Target, a lumazine-binding protein from Sphingobacterium: MNNLYIIFFFLVLQGCTMRKSTMTPVQNNKSKIYNDSSMQQDYVSILETILSDDSAGIKLQREGERRAFIHNKFMRDSISSLHDRNYVFYNVDPQKLMKILDNQLTDSLDMLNQMNERKAIIPIPAAIKAAYTVDDADKYRMDRNQSIYYFHLPIIGYNRKKAYVPVDYICGPLCGNGDAFLLEKVNGKWVIIQRFFNLWIS

Starting minibinder: SLSVEGIMEFFLSIIEYFLKQAPGMSEEEREERRKELEEVYEQMEQAMIEQMKEDGEDSEEAIEEMKKEFKEKFDEKMKKYYG

Predicted starting complex, target first:
């Protein structure tokens, strides 16, 4: 099942004439598109691109008493968080997402599934954990000497060509900001094409 | 966490985004878009029904209430842009 989705996505990325307007029903076998191996490869590549970009400003070296790390699971936006002021670090506007991902109307269900799968915990990929400092921020809830980057699950357009990635930085009770990255897959490689600075500041 | 009402508003926002593109379209393109909206509306409704089933809130009365609300709001938006 997941291997078939990988082949399908590669054909779309190679400029096959499959129309985006066609929405293929996902099987009810509990297999989610974001859990297949092709999506995992995209998550790894996207995060590596952001983490290796000097201008992204993500610094994981320890500085004195302050530790810096990536939280060990992706943050998820939910539909309730789109309307809940306690969850809104970004005003996640469905119309903005459709525009920046270049999604068609028939891609809307796939976008919802990526944003809103209930109870799914998606860990930071093992390849990222092996190369970067990753830890469980929940273990340090009362420890003020932490600088923590929270990656939101990348929202990838149906054609697998664009991705939107919010990243939150928290360095203390009144210390932090939220940025986001728009990436495009060019010749099989993800590149940052736009950065949204300070969507929120603490 | 997730509410069917929140999903409905998410879908209605997307529907309106595509409806707002109509001023730049030919009459043939607008009619094609209208047909796409009708087709995707059916898929969106089915997705909400599936979510209600996963949540255990899938009585016939609850599903019919959701369908009625979604249809009323969808028809309201379609009328605004298509007459």
């Amino acid at each position: 099942m997941n291997n078939l989705y990988i082949i399908f996505f590669f054909l779309v990325l190679q400029g096959c004439t499959m129309r985006k307007s066609t929405m293929t029903p996902v099987q009810n076998n509990k297999s989610k598109i974001y859990n297949d191996s092709s999506m995992q490869q995209d998550y790894v590549s996207i995060l590596e691109t952001i983490l290796s970009d000097d201008s992204a400003g993500i610094k994981l070296q320890r500085e004195g008493e302050r530790r810096a790390f990536i939280h060990n699971k992706f943050m998820r936006d939910s539909i309730s968080s789109l309307h809940d002021r306690n969850y809104v670090f970004y005003n996640v506007d469905p119309q903005k997402l459709m525009k920046i991902l270049d999604n068609q109307l028939t891609d809307s269900l796939d976008m919802l599934n990526q944003m809103n799968e209930r109870k799914a915990i998606i860990p930071i990929p093992a390849a990222i954990k092996a190369a970067y400092t990753v830890d469980d921020a929940d273990k340090y809830r009362m420890d003020r000497n932490q600088s923590i980057y929270y990656f939101h699950l990348p929202i990838i357009g149906y054609n697998r060509k664009k991705a939107y990635v919010p990243v939150d930085y928290i360095c203390g009770p009144l210390c932090g900001n939220g940025d986001a990255f728009l990436l495009e897959k060019v010749n099989g490689k993800w590149v940052i094409i736009q950065r949204f600075f300070n969507l929120w500041i603490s | 966490s997730l509410s069917v009402e929140g999903i409905m508003e998410f879908f209605l926002s997307i529907i309106e985004y595509f409806l707002k593109q109509a001023p730049g379209m030919s009459e043939e393109e607008r009619e094609e878009r209208r047909k796409e909206l009708e087709e995707v509306y059916e898929q969106m409704e089915q997705a909400m029904i599936e979510q209600m089933k996963e949540d255990g809130e899938d009585s016939e009365e609850a599903i019919e209430e959701m369908k009625k609300e979604f249809k009323e709001k969808f028809d309201e938006k379609m009328k605004k842009y298509y007459g």

The site is mostly helical. Binder helix 1 lies against target I79, P94, M98 and L112, while helix 2 meets target L105, L109 and R118. All structures and binding outcomes here are computed, not measured.

## Candidate 1

S to V at position 13, I to Y at 14 and A to F at 47 are predicted to strongly disfavor binding. No reliable pose emerges. Binder I14 normally fits against target P94, M98 and S108, where tyrosine may be too bulky.

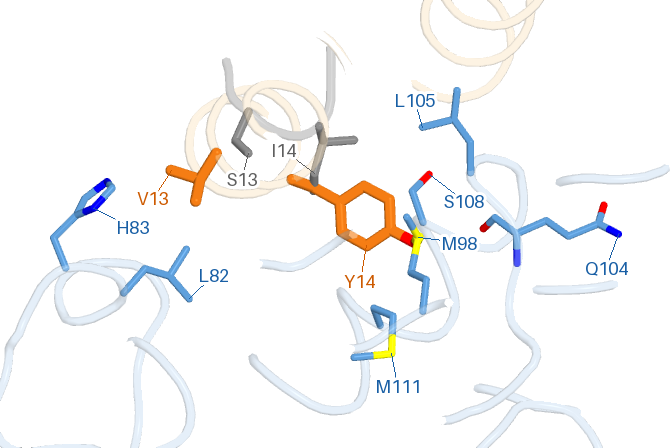
I to Y at 14 and S to V at 13 near target M98 and S108, with old side chains gray, new ones orange and target residues blue. These views use one predicted model apiece and draw its polar contacts as dashes; only those that persist from model to model count as bonds in the text.

## Candidate 2

With I to Y at position 7, S to N at 13 and Q to E at 43, modelled binding drops. Binder Y7 trades target I79 for L112 and a hydrogen bond to N116. Position 13 keeps only its backbone bond to target Q95, and 43 leaves target L109, suggesting a cost in nonpolar contact.

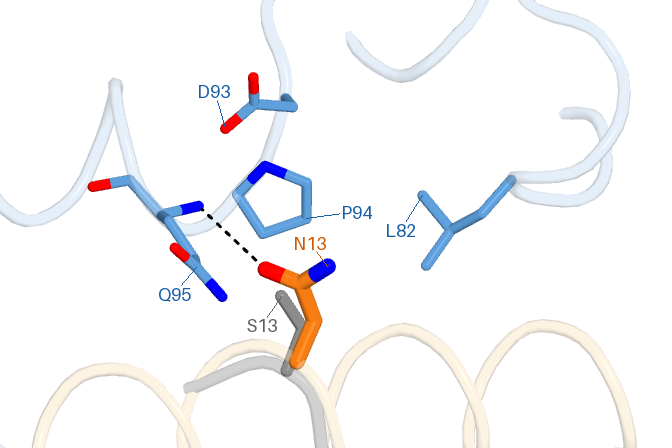
S to N at 13 beside target P94 and Q95.

## Candidate 3

F to N at position 18 and Q to F at 43 compute as far worse than the current lead. The placement is uncertain, but small, polar asparagine is unlikely to cover target M98, Q104 and L105 as the ring does.

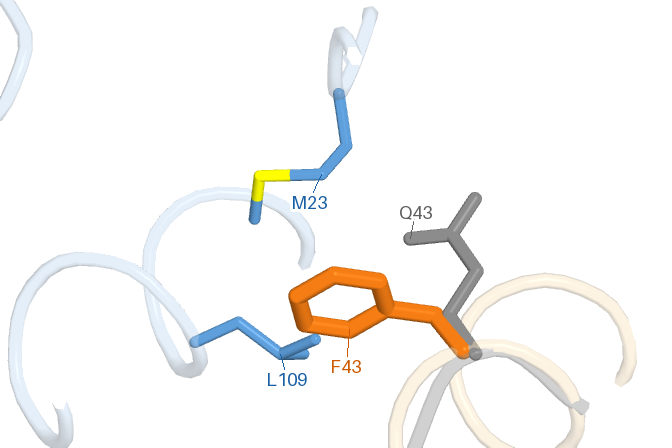
Q to F at 43 near target M23 and L109, overlaid on the earlier pose.

## Candidate 4

With I to S at position 7, S to Y at 13 and Q to I at 43 in place, the binder is expected to bind far worse. There is no dependable pose to read, though serine may leave target I79 poorly covered.

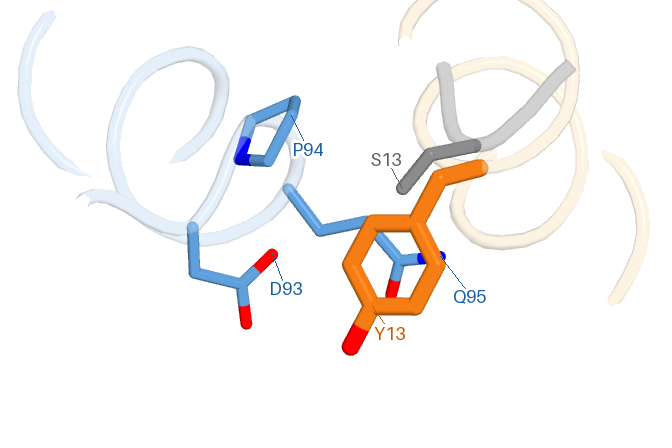
S to Y at 13 near target P94 and Q95, overlaid on the earlier pose.

## Candidate 5

S to D at position 3 and E to R at 9 are predicted to favor binding. These helix 1 positions previously made little contact. Binder D3 now forms a salt bridge with target R118, while binder R9 forms one with target D84, rests on H83 and hydrogen-bonds to the S80 backbone. Matching charges plausibly outweighs binder L2 leaving target R118. This becomes the current lead.

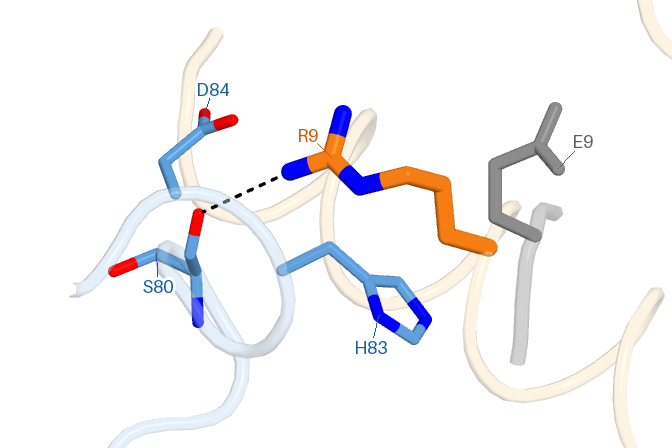
E to R at 9 with target S80, H83 and D84.

## Candidate 6

With I to V at position 14 and E to V at 36, modelled binding falls sharply. Binder V14 no longer reaches target P94, V36 only grazes target L105, and binder F10 loses target M115 as the pose shifts. The shorter side chains may underfill the interface.

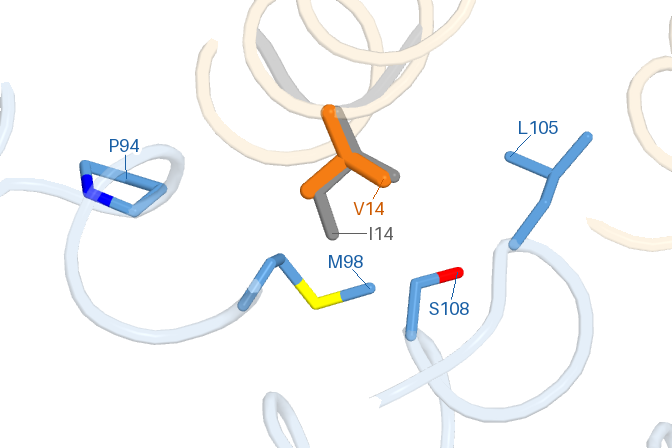
I to V at 14 near target P94, M98 and S108, with the old binder overlaid on the new pose.

## Candidate 7

D to N at position 3, M to E at 44 and E to D at 54 compute as worse than the current lead. Neutral binder N3 loses the salt bridge to target R118, and shorter D54 loses one to target K119. Binder E44 gains contact with target L109, apparently too little to compensate.

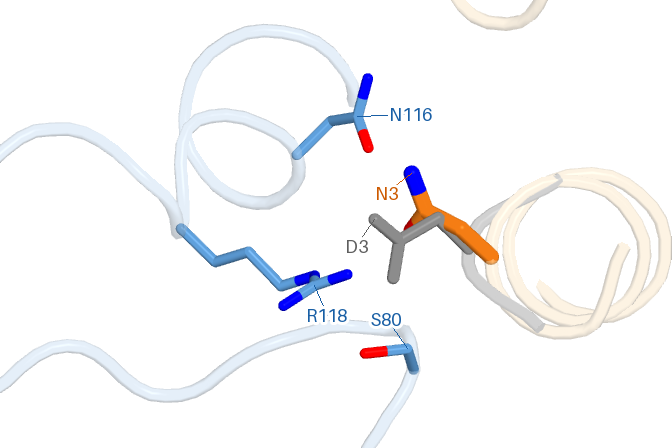
D to N at 3 near target N116 and R118, with the old binder overlaid on the new pose.

## Candidate 8

With F to G at position 11 and S to W at 13, the binder is expected to bind far worse. Glycine gives up the contacts with target L109 and L112 and may destabilize helix 1. Binder W13 adds packing against target Q95, but binder Y17 slips off target M98 and K99.

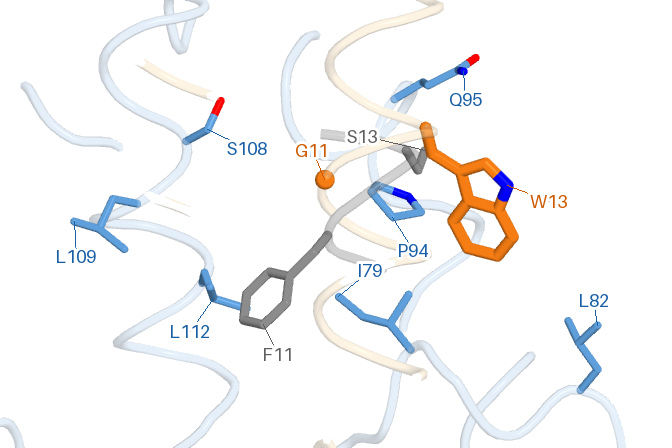
F to G at 11 and S to W at 13 with target P94, Q95, L109 and L112.

## Candidate 9

L to M at position 37 and E to Y at 54 are predicted to disfavor binding. Binder M37 still meets target L105. Binder Y54 exchanges the salt bridge to target K119 for contact with target Y5 and R118, and binder Q51 loses its hydrogen bond to target N116. Those polar losses may be the cost.

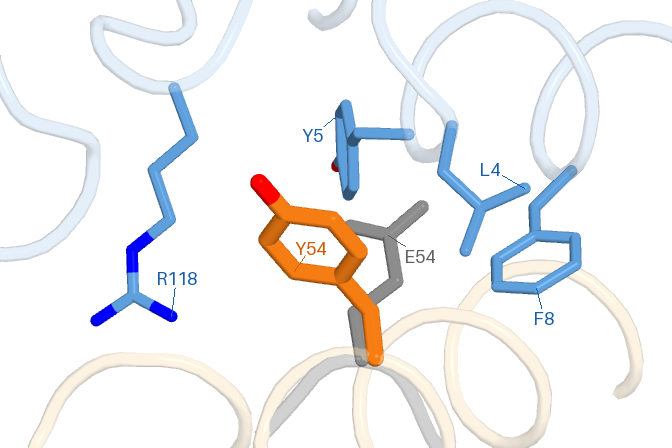
E to Y at 54 near target Y5 and R118, with the old binder overlaid on the new pose.

## Candidate 10

With G to V at position 6 and S to T at 13, modelled binding declines. Binder V6 gains packing on target I79 and T13 on target Q95, but the pose moves and several other contacts break, including binder Q51 to target N116. Both new residues are beta-branched, which may suit helix 1 poorly.

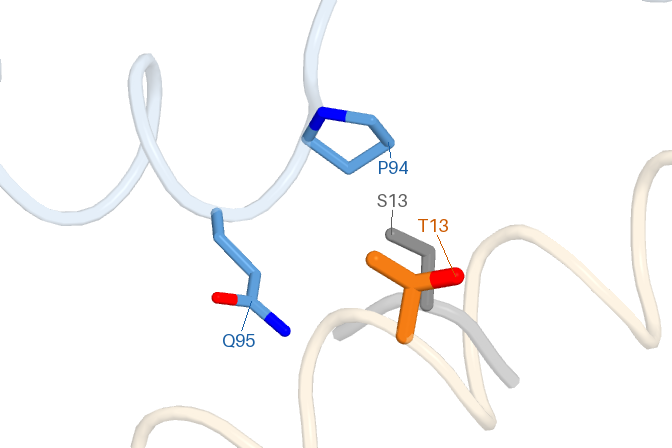
S to T at 13 beside target P94 and Q95.

## Candidate 11

Y to Q at position 17, F to W at 18 and E to L at 50 compute as far worse than the current lead, with no trustworthy pose. The original rings both cover target M98; glutamine may offer too little surface and tryptophan too much.

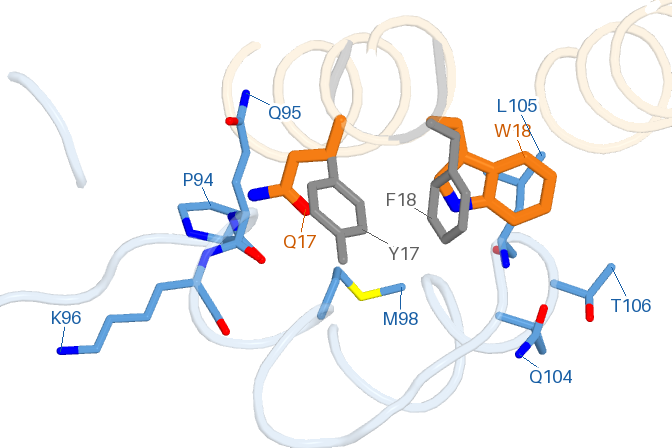
Y to Q at 17 and F to W at 18 near target Q95, M98 and L105, overlaid on the earlier pose.

## Candidate 12

With I to Q at position 7, F to K at 11 and E to K at 36, the binder is expected to bind far worse. Binder K11 hydrogen-bonds to target N116 but leaves L109. Binder Q7 loses target L112, and K36 loses target L105. Polar replacements seem ill suited to this leucine-rich face.

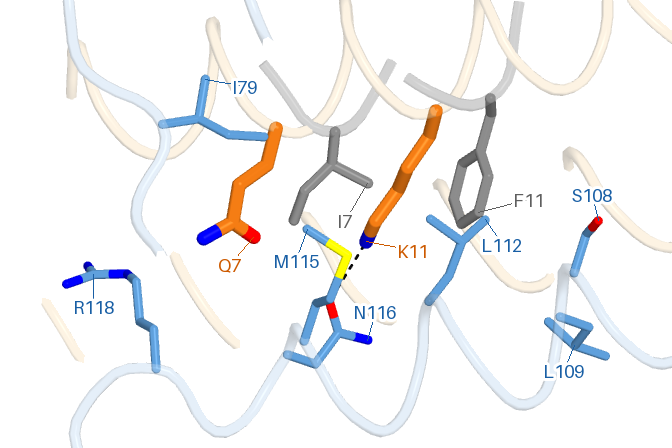
I to Q at 7 and F to K at 11 with target I79, L109, L112 and N116.

## Candidate 13

S to D at position 13, K to Q at 20 and E to L at 50 are predicted to disfavor binding. Their own contacts hardly change and do not explain the result. The pose shifts, however, separating binder E54 from target K119.

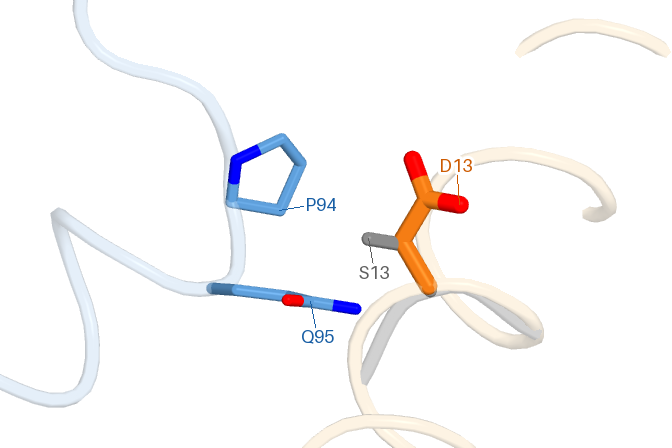
S to D at 13 near target P94 and Q95, with the old binder overlaid on the new pose.

## Candidate 14

With F to M at position 11, K to S at 20 and A to G at 47, modelled binding drops. Binder M11 keeps target L112 but not L109, and the other two positions lose their faint contacts. Salt bridges from binder E54 and D55 to target K119 and R118 also break, which may contribute.

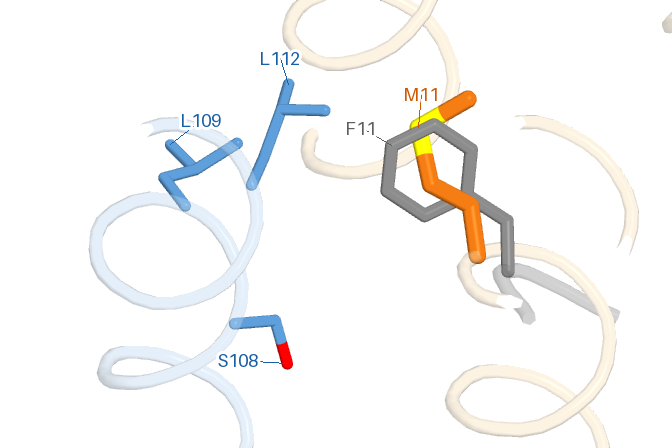
F to M at 11 near target L109 and L112.

## Candidate 15

S to M at position 13, E to Q at 50 and F to M at 70 compute as better than the current lead, and are carried forward. Binder M13 packs against both target P94 and Q95, keeping the backbone bond; Q50 and M70 make no stable target contact. In the shifted pose, binder D3 gains target I79 and E5 hydrogen-bonds to target H83, although binder R9 nears the like-charged target R85 and some packing is lost. Flexible methionine may fit well, but its effect is not isolated.

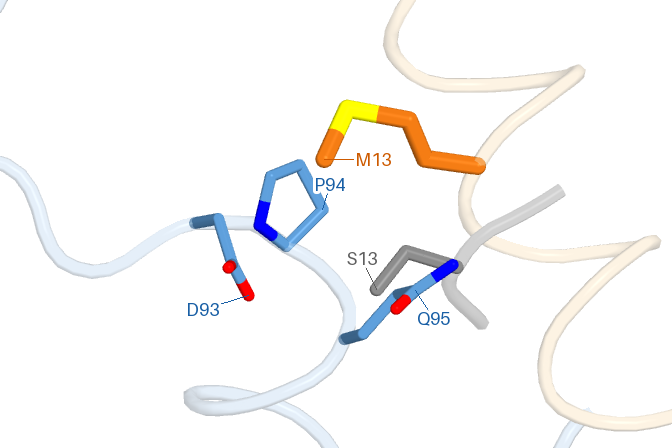
S to M at 13 beside target D93, P94 and Q95.

## Candidate 16

With F to Y at position 10 and L to W at 37, the binder is expected to bind far worse, and its placement is unresolved. Binder F10 sits among target I79, L82, P94, M111, L112 and M115, a nonpolar pocket that may not tolerate a hydroxyl. Tryptophan could also crowd target L105.

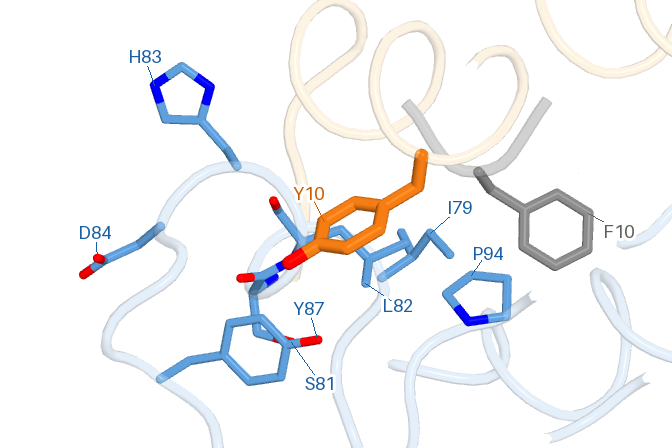
F to Y at 10 near target I79, L82 and P94, overlaid on the earlier pose.

## Candidate 17

L to Y at position 2 and M to S at 13 are predicted to strongly disfavor binding. Binder Y2 leaves target H83, S13 loses packing against target Q95, and the recent gains at binder D3 and E5 disappear. Either mutation could be responsible.

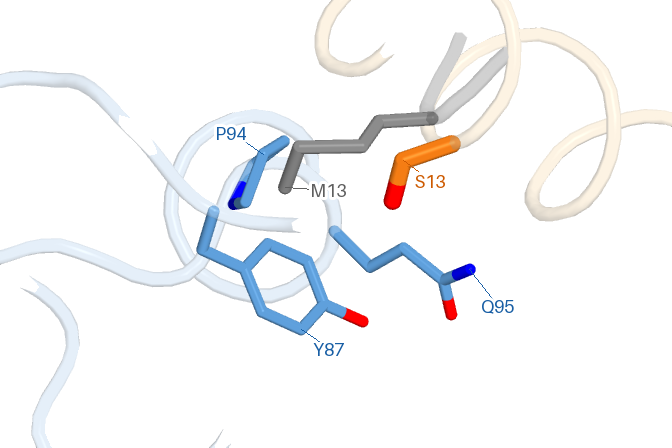
M to S at 13 near target P94 and Q95, with the old binder overlaid on the new pose.

## What the predictions favor

The best design is candidate 15, which adds M13, Q50 and M70 to D3 and R9. It has a confidently modelled interface and is predicted to bind far better than the start.

Final sequence: SLDVEGIMRFFLMIIEYFLKQAPGMSEEEREERRKELEEVYEQMEQAMIQQMKEDGEDSEEAIEEMKKEMKEKFDEKMKKYYG

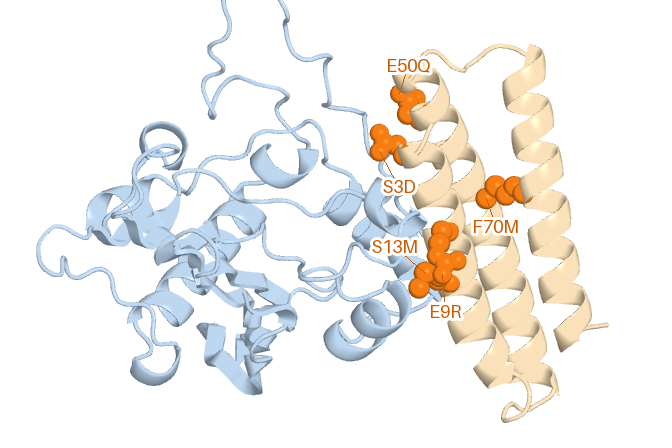
The final complex, with the target pale blue, the binder pale orange and side chains that differ from the start as orange spheres.

Every candidate combines mutations, so single-position preferences remain inferences. The predictions favor a closely fitted nonpolar center: binder F10 in the pocket around target L82, M111 and M115, I7 against target I79 and L112, I14 and F18 over target M98, and L37, V40 and M44 along target L105 and L109. At binder position 13 they favor methionine beside target P94 and Q95.

Around that center they favor acidic binder D3 and D55 facing target R118, arginine at binder position 9 near the target's L82 backbone, and hydrogen bonds from binder E5 and Q51 to target H83 and N116.

They argue against shrinking, enlarging or adding polarity to the nonpolar center, and against giving up the salt bridges to target R118. Replacing binder F11 also accompanies worse predicted binding each time, although it is not among the final pose's main contacts.